The starting design was a nanobody directed at a copper-binding protein from Actinomycetes. It sat with CDR3 along a largely loop-built face of the target, with CDR1, CDR2 and part of the framework alongside. All structures and binding effects here were computed, and none was measured in the laboratory.

Target sequence: MALAASISMAGVVSGCGSPDSAAPEAPTGPVVQVANMAYAPATLTVTAGDTVTWNFDDRGVTHDVVGVGAAKSVLRSRLMQTGTFTYTFTEPGTYEYTCSLHPEMTGTVVVTP

Starting nanobody: QVQLVESGGRLVQTGGSLRLSCAASGDTDLIELVGWFRQAPGKEREFVAAIVAEDGETYYADSVAGRFTISRDNAKNTVALQMNSLKPEDTAIYYCAALVDDGSEYYKYYWGQGTQVTVSS

Folding the sequences together gives this model.
Amino acid sequence: MALAASISMAGVVSGCGSPDSAAPEAPTGPVVQVANMAYAPATLTVTAGDTVTWNFDDRGVTHDVVGVGAAKSVLRSRLMQTGTFTYTFTEPGTYEYTCSLHPEMTGTVVVTP
Amino acid sequence: QVQLVESGGRLVQTGGSLRLSCAASGDTDLIELVGWFRQAPGKEREFVAAIVAEDGETYYADSVAGRFTISRDNAKNTVALQMNSLKPEDTAIYYCAALVDDGSEYYKYYWGQGTQVTVSS
Repeated sequence: MALAASISMAGVVSGCGSPDSAAPEAPTGPVVQVANMAYAPATLTVTAGDTVTWNFDDRGVTHDVVGVGAAKSVLRSRLMQTGTFTYTFTEPGTYEYTCSLHPEMTGTVVVTP
Repeated sequence: QVQLVESGGRLVQTGGSLRLSCAASGDTDLIELVGWFRQAPGKEREFVAAIVAEDGETYYADSVAGRFTISRDNAKNTVALQMNSLKPEDTAIYYCAALVDDGSEYYKYYWGQGTQVTVSS
């Protein structure tokens, strides 16, 4: 059996400069819009196992999603002007979050069993 | 507690360059991110640039990308904003801000008093 050639390659190519614009794949679960200096809906209820998508589209203003309280070690996106951040919630609970550049922006995901 | 003091703002000509500095003191080991923001007369404060403490990644508003560079200085407690190719629209009070994780359930935000940058035509 030859152990050859393997494959897996995949160079990394990343650019530098601004964040990339949009994610190509459509979300498969609930969406939170990040726009107008707010998260909409501000409170989202989902079931354990759901994947939530945050869609960043606030006319070029930079935001993120960073968890606080129970979510502090759970939710953490990059700073983004466009594109999406996703997270799959597996444990029931209440997950509060904010924007690290705009502390008045707050949101909550409630995860039911 | 963290205290931030900006310095370096002054009058410069269009096309010129200027370097702002933000000196942090107090519980500086707890800082997660340092950012620069600006507020022009009659406008809301807007994000300019940020640097993440843990990994040094940097982020810029589109209006300044390619012209401004945020960096940390040798002392670790100082963050700088190098501003090149300045335009009259860059005229504003520039603020340094720090996001601090002190172990409580919520992050704390600290702001400097601001330094005025004026770009004349």

Numbering runs sequentially along each chain, without an antibody scheme. The binder's L33, F37 and F47 gathered around the target's L101, while its E32, E57 and D101 formed salt bridges to the target's R76, R78 and K72, respectively. The CDR3 tyrosines Y106, Y107 and Y109 lay over the target's V68 and P103 and their neighbours. Each step altered the best design so far, called the template.

## Step 1: CDR1 and CDR3

With L33T+D101G+Y106E, the modelled complex seemed far more loosely bound. No reliable pose emerged. The substitutions removed a leucine touching the target's L101, the charge paired with its K72, and a ring that covered its V68 and hydrogen-bonded to its E96. A glutamate there might also repel E96, but the costs could not be separated.

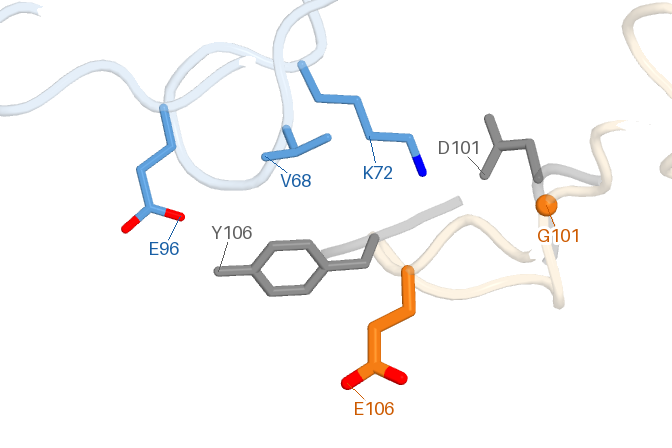
Y106E and D101G, laid onto the earlier pose near target V68, K72 and E96, with old side chains gray, new ones orange and target residues blue. The close-ups each come from a single predicted structure, whose polar contacts are dashed; the text follows the consensus of the predictions, so the two can differ.

## Step 2: Position 105

Predicted binding by the E105R variant trailed that of the template. This CDR3 glutamate had rested against the target's G69, with a hydrogen bond between their backbones. Arginine could in principle keep that bond, yet its placement was uncertain. A long cation may be unwelcome near the target's K72.

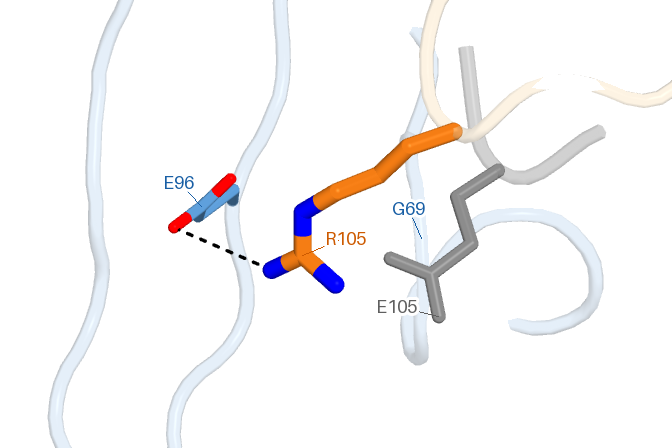
E105R with target G69 and E96.

## Step 3: CDR2 and CDR3

E54R+L99K+E105T improved computed target engagement, and this variant became the template. In CDR3, L99 had only grazed the target's S100, whereas lysine lay against it and added a hydrogen bond. T105 kept the backbone bond and contact with the target's G69, and CDR2 position 54 made no lasting contact before or after. The lysine offered a plausible explanation, though it was not tested alone.

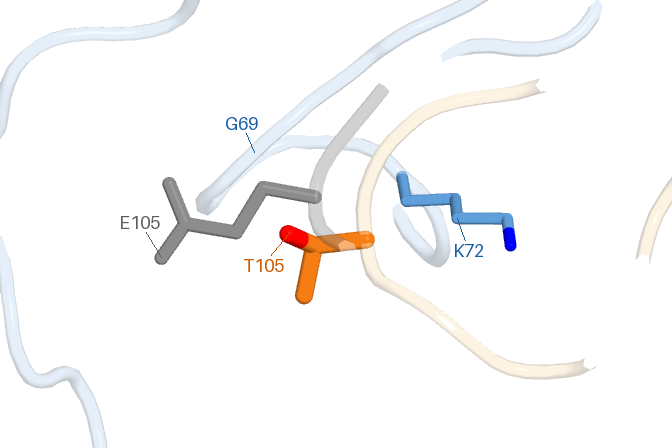
E105T with target G69 and K72.

## Step 4: Position 33

The predicted effect of L33F was much weaker binding. The CDR1 leucine had nestled against the target's L101, and with phenylalanine the model found no convincing pose. Both are hydrophobic, so the larger, flat ring presumably fitted the space poorly.

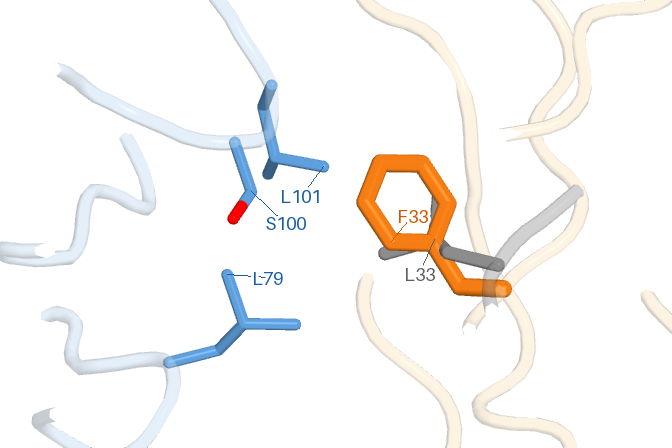
L33F with target L79, S100 and L101.

## Step 5: CDR1 and CDR3

With T28I+K99F+T105D, the predicted complex seemed more loosely bound. F99 touched the target's V66 and S100 but could not supply lysine's hydrogen bond. D105 kept the backbone bond to the target's G69 while fitting less closely, and position 28 stayed off the interface. The binder's Y107 also lost the target's V68, although Y109 gained a bond to the target's C99 backbone. The added hydrophobic contact apparently did not cover the losses.

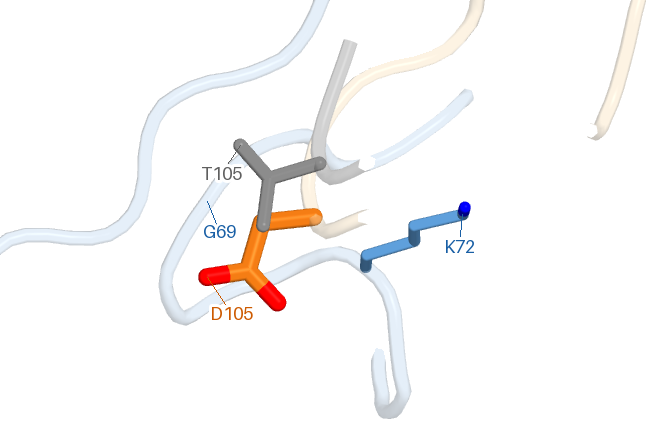
T105D with target G69 and K72.

## Step 6: Position 109

Computed binding by the Y109I variant fell far behind that of the template. This CDR3 tyrosine had lain against the target's P103 and hydrogen-bonded to its S100 backbone. Isoleucine gave no dependable pose. Aromatic rings stack well on proline, and a branched aliphatic group was probably a poor replacement.

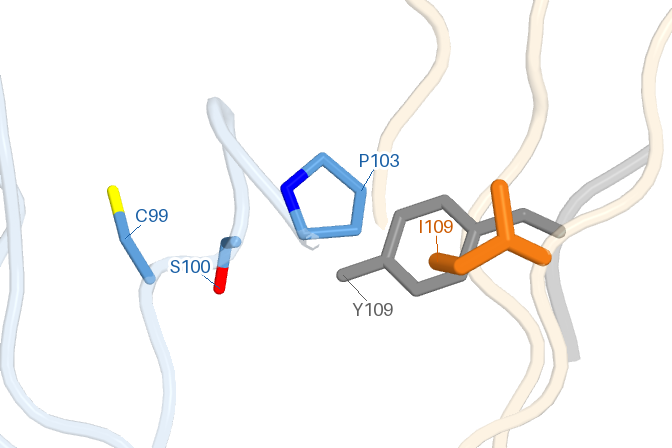
Y109I with target C99, S100 and P103.

## Step 7: Within CDR3

S104L+Y106Q+Y107S sharply reduced predicted engagement and left the pose unresolved. S104 had bonded to the target's K72 through its backbone. Between them, the tyrosines had covered the target's V66, V68, G69 and K72, with Y106 also bonding to E96. Trading both rings for smaller polar groups probably stripped away much of the buried surface, though the leucine may have contributed.

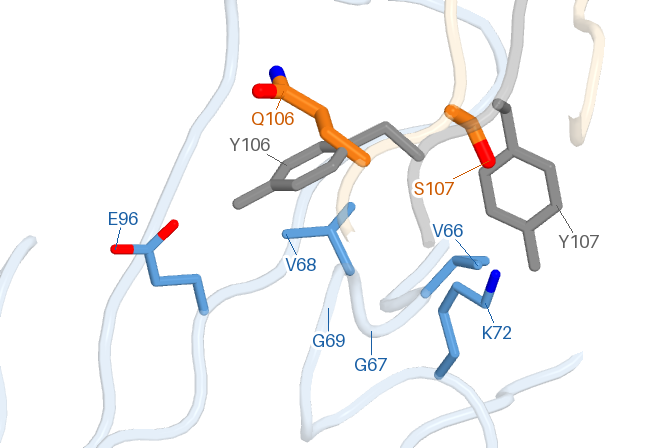
Y106Q and Y107S with target V66, G67, V68, G69, K72 and E96.

## Step 8: Position 101

The expected effect of D101K was much weaker binding. The CDR3 aspartate had formed a salt bridge with the target's K72, and the lysine variant could not be placed with confidence. Turning an attractive pair into two neighbouring positive charges was the natural explanation.

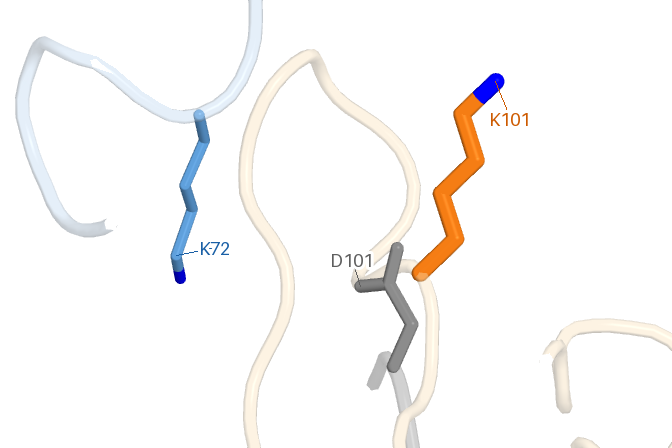
D101K with target K72.

## Step 9: Position 59

With Y59N, the modelled complex seemed far more tightly bound, and the substitution was carried forward. The CDR2 tyrosine had leaned on the target's T62 and L79. Asparagine kept the L79 contact and hydrogen-bonded to both T62 and Q81. In the framework, F47 now reached the target's T62 and the Y60 backbone bonded to its Q81.

The small amide seemed to let this side settle against polar partners. That apparently outweighed the binder's Y106 losing the target's G69, and its R54 coming near the like-charged target R76.

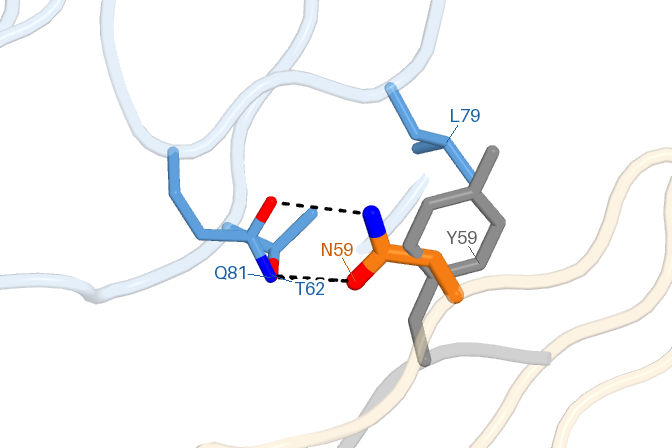
Y59N with target T62, L79 and Q81.

## Step 10: Position 109

Predicted binding by the Y109H variant surpassed that of the template, which it replaced. Histidine stayed against the target's P103 but gave up tyrosine's contact and backbone bond with S100, while the binder's L33 picked up the target's L79. Taken with the isoleucine result, this suggested that a flat ring mattered more than the hydrogen bond. The contacts did not fully explain the gain.

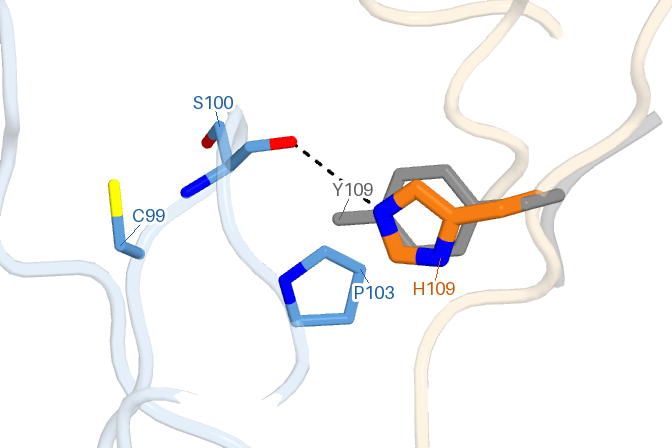
Y109H with target C99, S100 and P103.

## Step 11: Position 107

Y107R greatly reduced computed engagement. By now this CDR3 tyrosine touched the target's V66, V68, K72 and T98 and hydrogen-bonded to its G67 backbone. Arginine yielded no trustworthy pose, probably because it covered the valines poorly and brought positive charge beside K72.

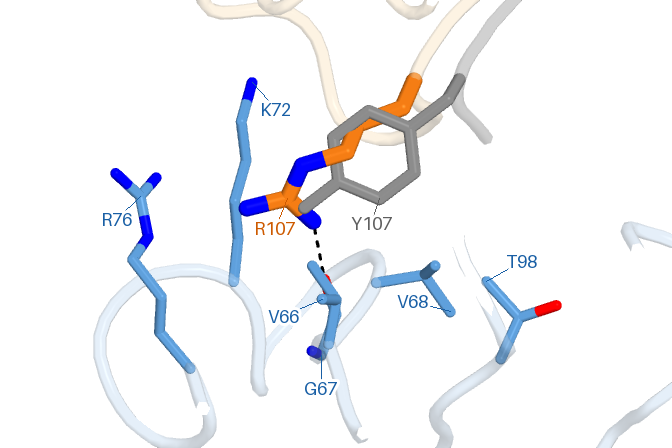
Y107R with target V66, G67, V68, K72, R76 and T98.

## Step 12: CDR2 and CDR3

E57F+G103F+T105S was predicted to make binding much weaker. F57 gave up the salt bridge to the target's R78 and only brushed R78 and L79. F103, like the glycine, hardly reached the target's K72, and S105 kept the backbone bond to its G69. The binder's L33 and D101 lost close contact with the target's L79 and K72, respectively.

The binder's E32 paired with the target's R76 and its R54 moved clear, without rescuing the variant. The missing R78 bridge was a reasonable suspect, but replacing glycine could also have strained CDR3.

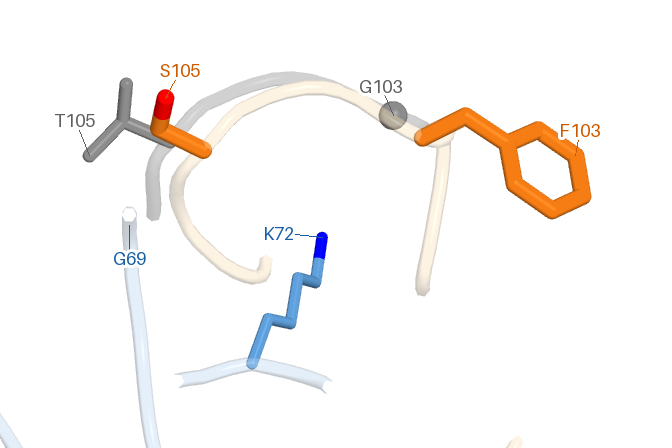
T105S and G103F with target G69 and K72.

## Step 13: Position 54

With R54E, the predicted complex seemed about as tightly bound, and the template kept its arginine. A like-charge approach to the target's R76 became a salt bridge, and the binder's E32 paired with R76 too. Its N59 gained a bond to the target's L79 backbone, while L33 lost touch with L79. Better charge matching bought nothing evident, perhaps because water screened these pairs.

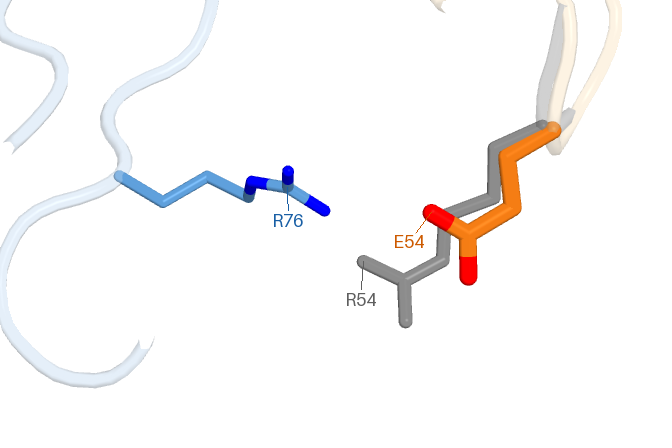
R54E with target R76.

## Step 14: CDR2 and CDR3

Modelled binding by the V52T+N59V+D101S variant lagged far behind that of the template, with no settled pose. V52 had only skimmed the target's L79. Valine at 59, however, could not make asparagine's bonds to the target's T62 and Q81, and serine at 101 had no charge to offer its K72. Either loss could have been costly.

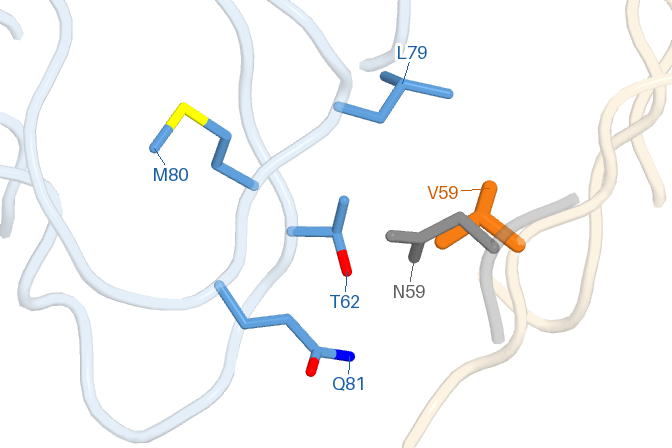
N59V with target T62, L79, M80 and Q81.

## Step 15: CDR1 and CDR3

L33I+Y107R+K108P strongly reduced predicted engagement, and the pose was again uncertain. L33 had touched the target's L79, Y107 had covered the patch around its V66 and V68, and K108 had no stable partner. Y107R alone had already caused a large predicted drop, so little could be inferred about the isoleucine or proline.

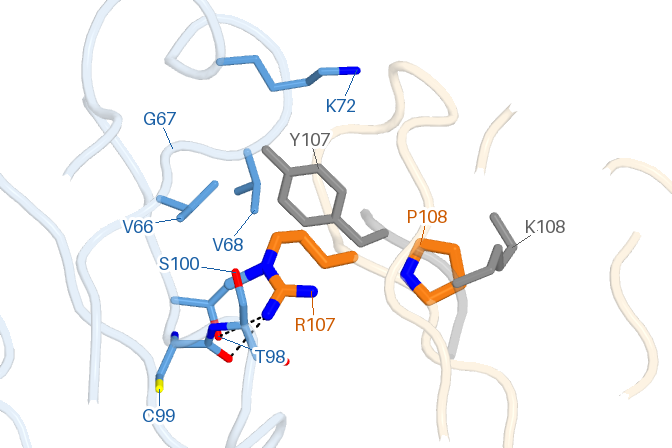
Y107R and K108P with target V66, G67, V68, K72, T98, C99 and S100.

## Step 16: Position 33

The expected effect of L33V was much weaker binding. Leucine had reached the target's L79, whereas the shorter valine only glanced off its S100 and L101. The binder's N59 also lost its bond to the target's Q81. Since step 13 had shed the L79 contact harmlessly, leucine may have mattered more for seating the surrounding interface.

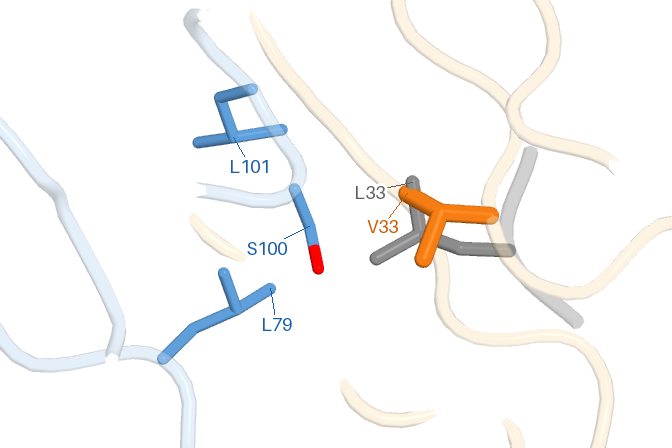
L33V with target L79, S100 and L101.

## Step 17: Position 33

With L33S, the computed complex seemed far more loosely bound. Replacing the leucine beside the target's L79 with a small polar residue left no credible pose. Alongside phenylalanine and valine, this pointed to a need for leucine's particular size and shape.

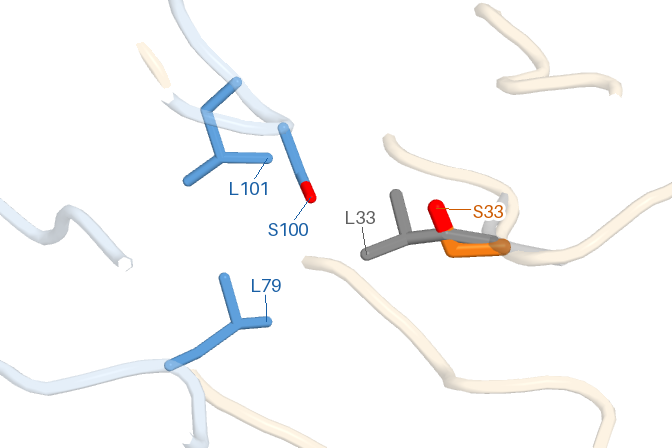
L33S, laid onto the earlier pose, with target L79, S100 and L101.

## Step 18: Position 99

Predicted binding by the K99R variant fell well short of the template's. Arginine preserved lysine's contact and hydrogen bond with the target's S100, but brought its charge near the target's R76. Repulsion in a confined spot may have been responsible, although a similar approach from position 54 had been tolerated.

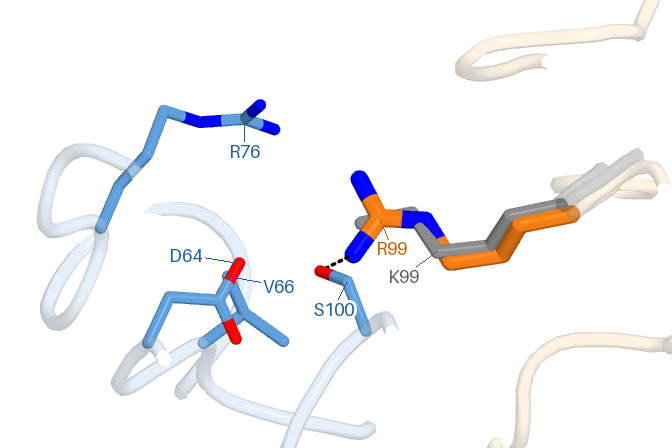
K99R with target D64, V66, R76 and S100.

## Step 19: Position 54

R54K left computed engagement comparable to that of the template, and it was not adopted. Unlike arginine, lysine stayed clear of the target's R76 and had no persistent contact. As in step 13, the binder's N59 gained a bond to the target's L79 backbone while L33 lost L79. This position seemed largely indifferent to charge.

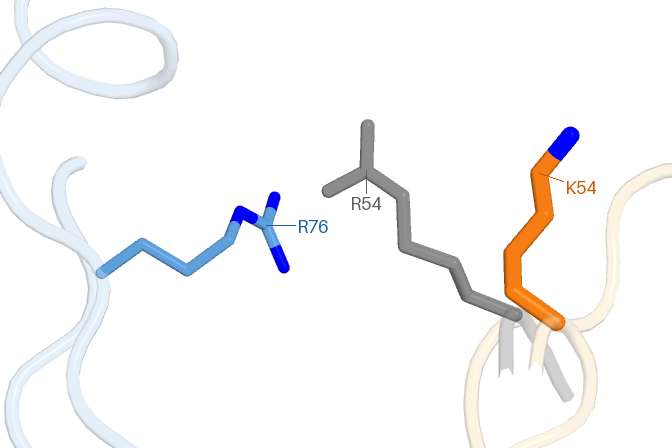
R54K with target R76.

## What the predictions favored

The best design came from step 10 and carried E54R+Y59N+L99K+E105T+Y109H. It was predicted to bind far better than the start, with a confidently modelled interface.

Final nanobody: QVQLVESGGRLVQTGGSLRLSCAASGDTDLIELVGWFRQAPGKEREFVAAIVARDGETNYADSVAGRFTISRDNAKNTVALQMNSLKPEDTAIYYCAAKVDDGSTYYKHYWGQGTQVTVSS

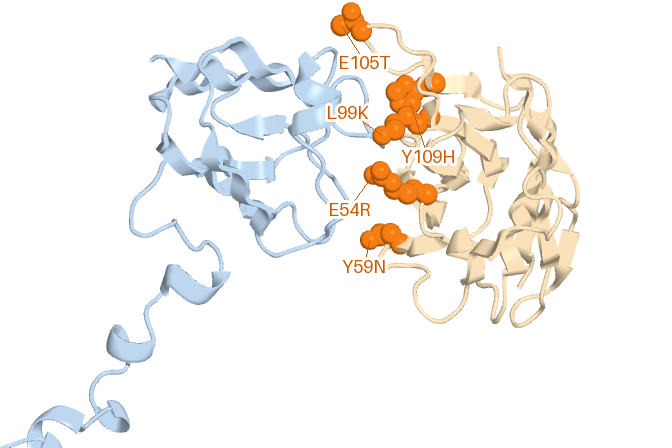
The final complex, with the target pale blue, the binder pale orange and side chains that differ from the start as orange spheres.

In CDR3, the predictions favored tyrosine at 107 over the target's V66 and V68, aspartate at 101 against its K72, and a ring at 109 on its P103, preferably histidine. Lysine at 99 suited the target's S100. Y106, by the target's V68 and E96, also looked worth keeping, though it was only changed in combination. Positions 104 and 105 held the target's K72 and G69 through their backbones.

Elsewhere, the models favored leucine at 33 and a small hydrogen-bonding amide at 59 for the target's T62 and Q81. The best design also kept E57 against the target's R78, less firmly established as a requirement, and the untested F37 and F47 against its L101. Position 54 accepted either charge.

The predictions argued against positive residues at 101, 105 or 107, arginine at 99, isoleucine at 109, and resizing the side chain at 33.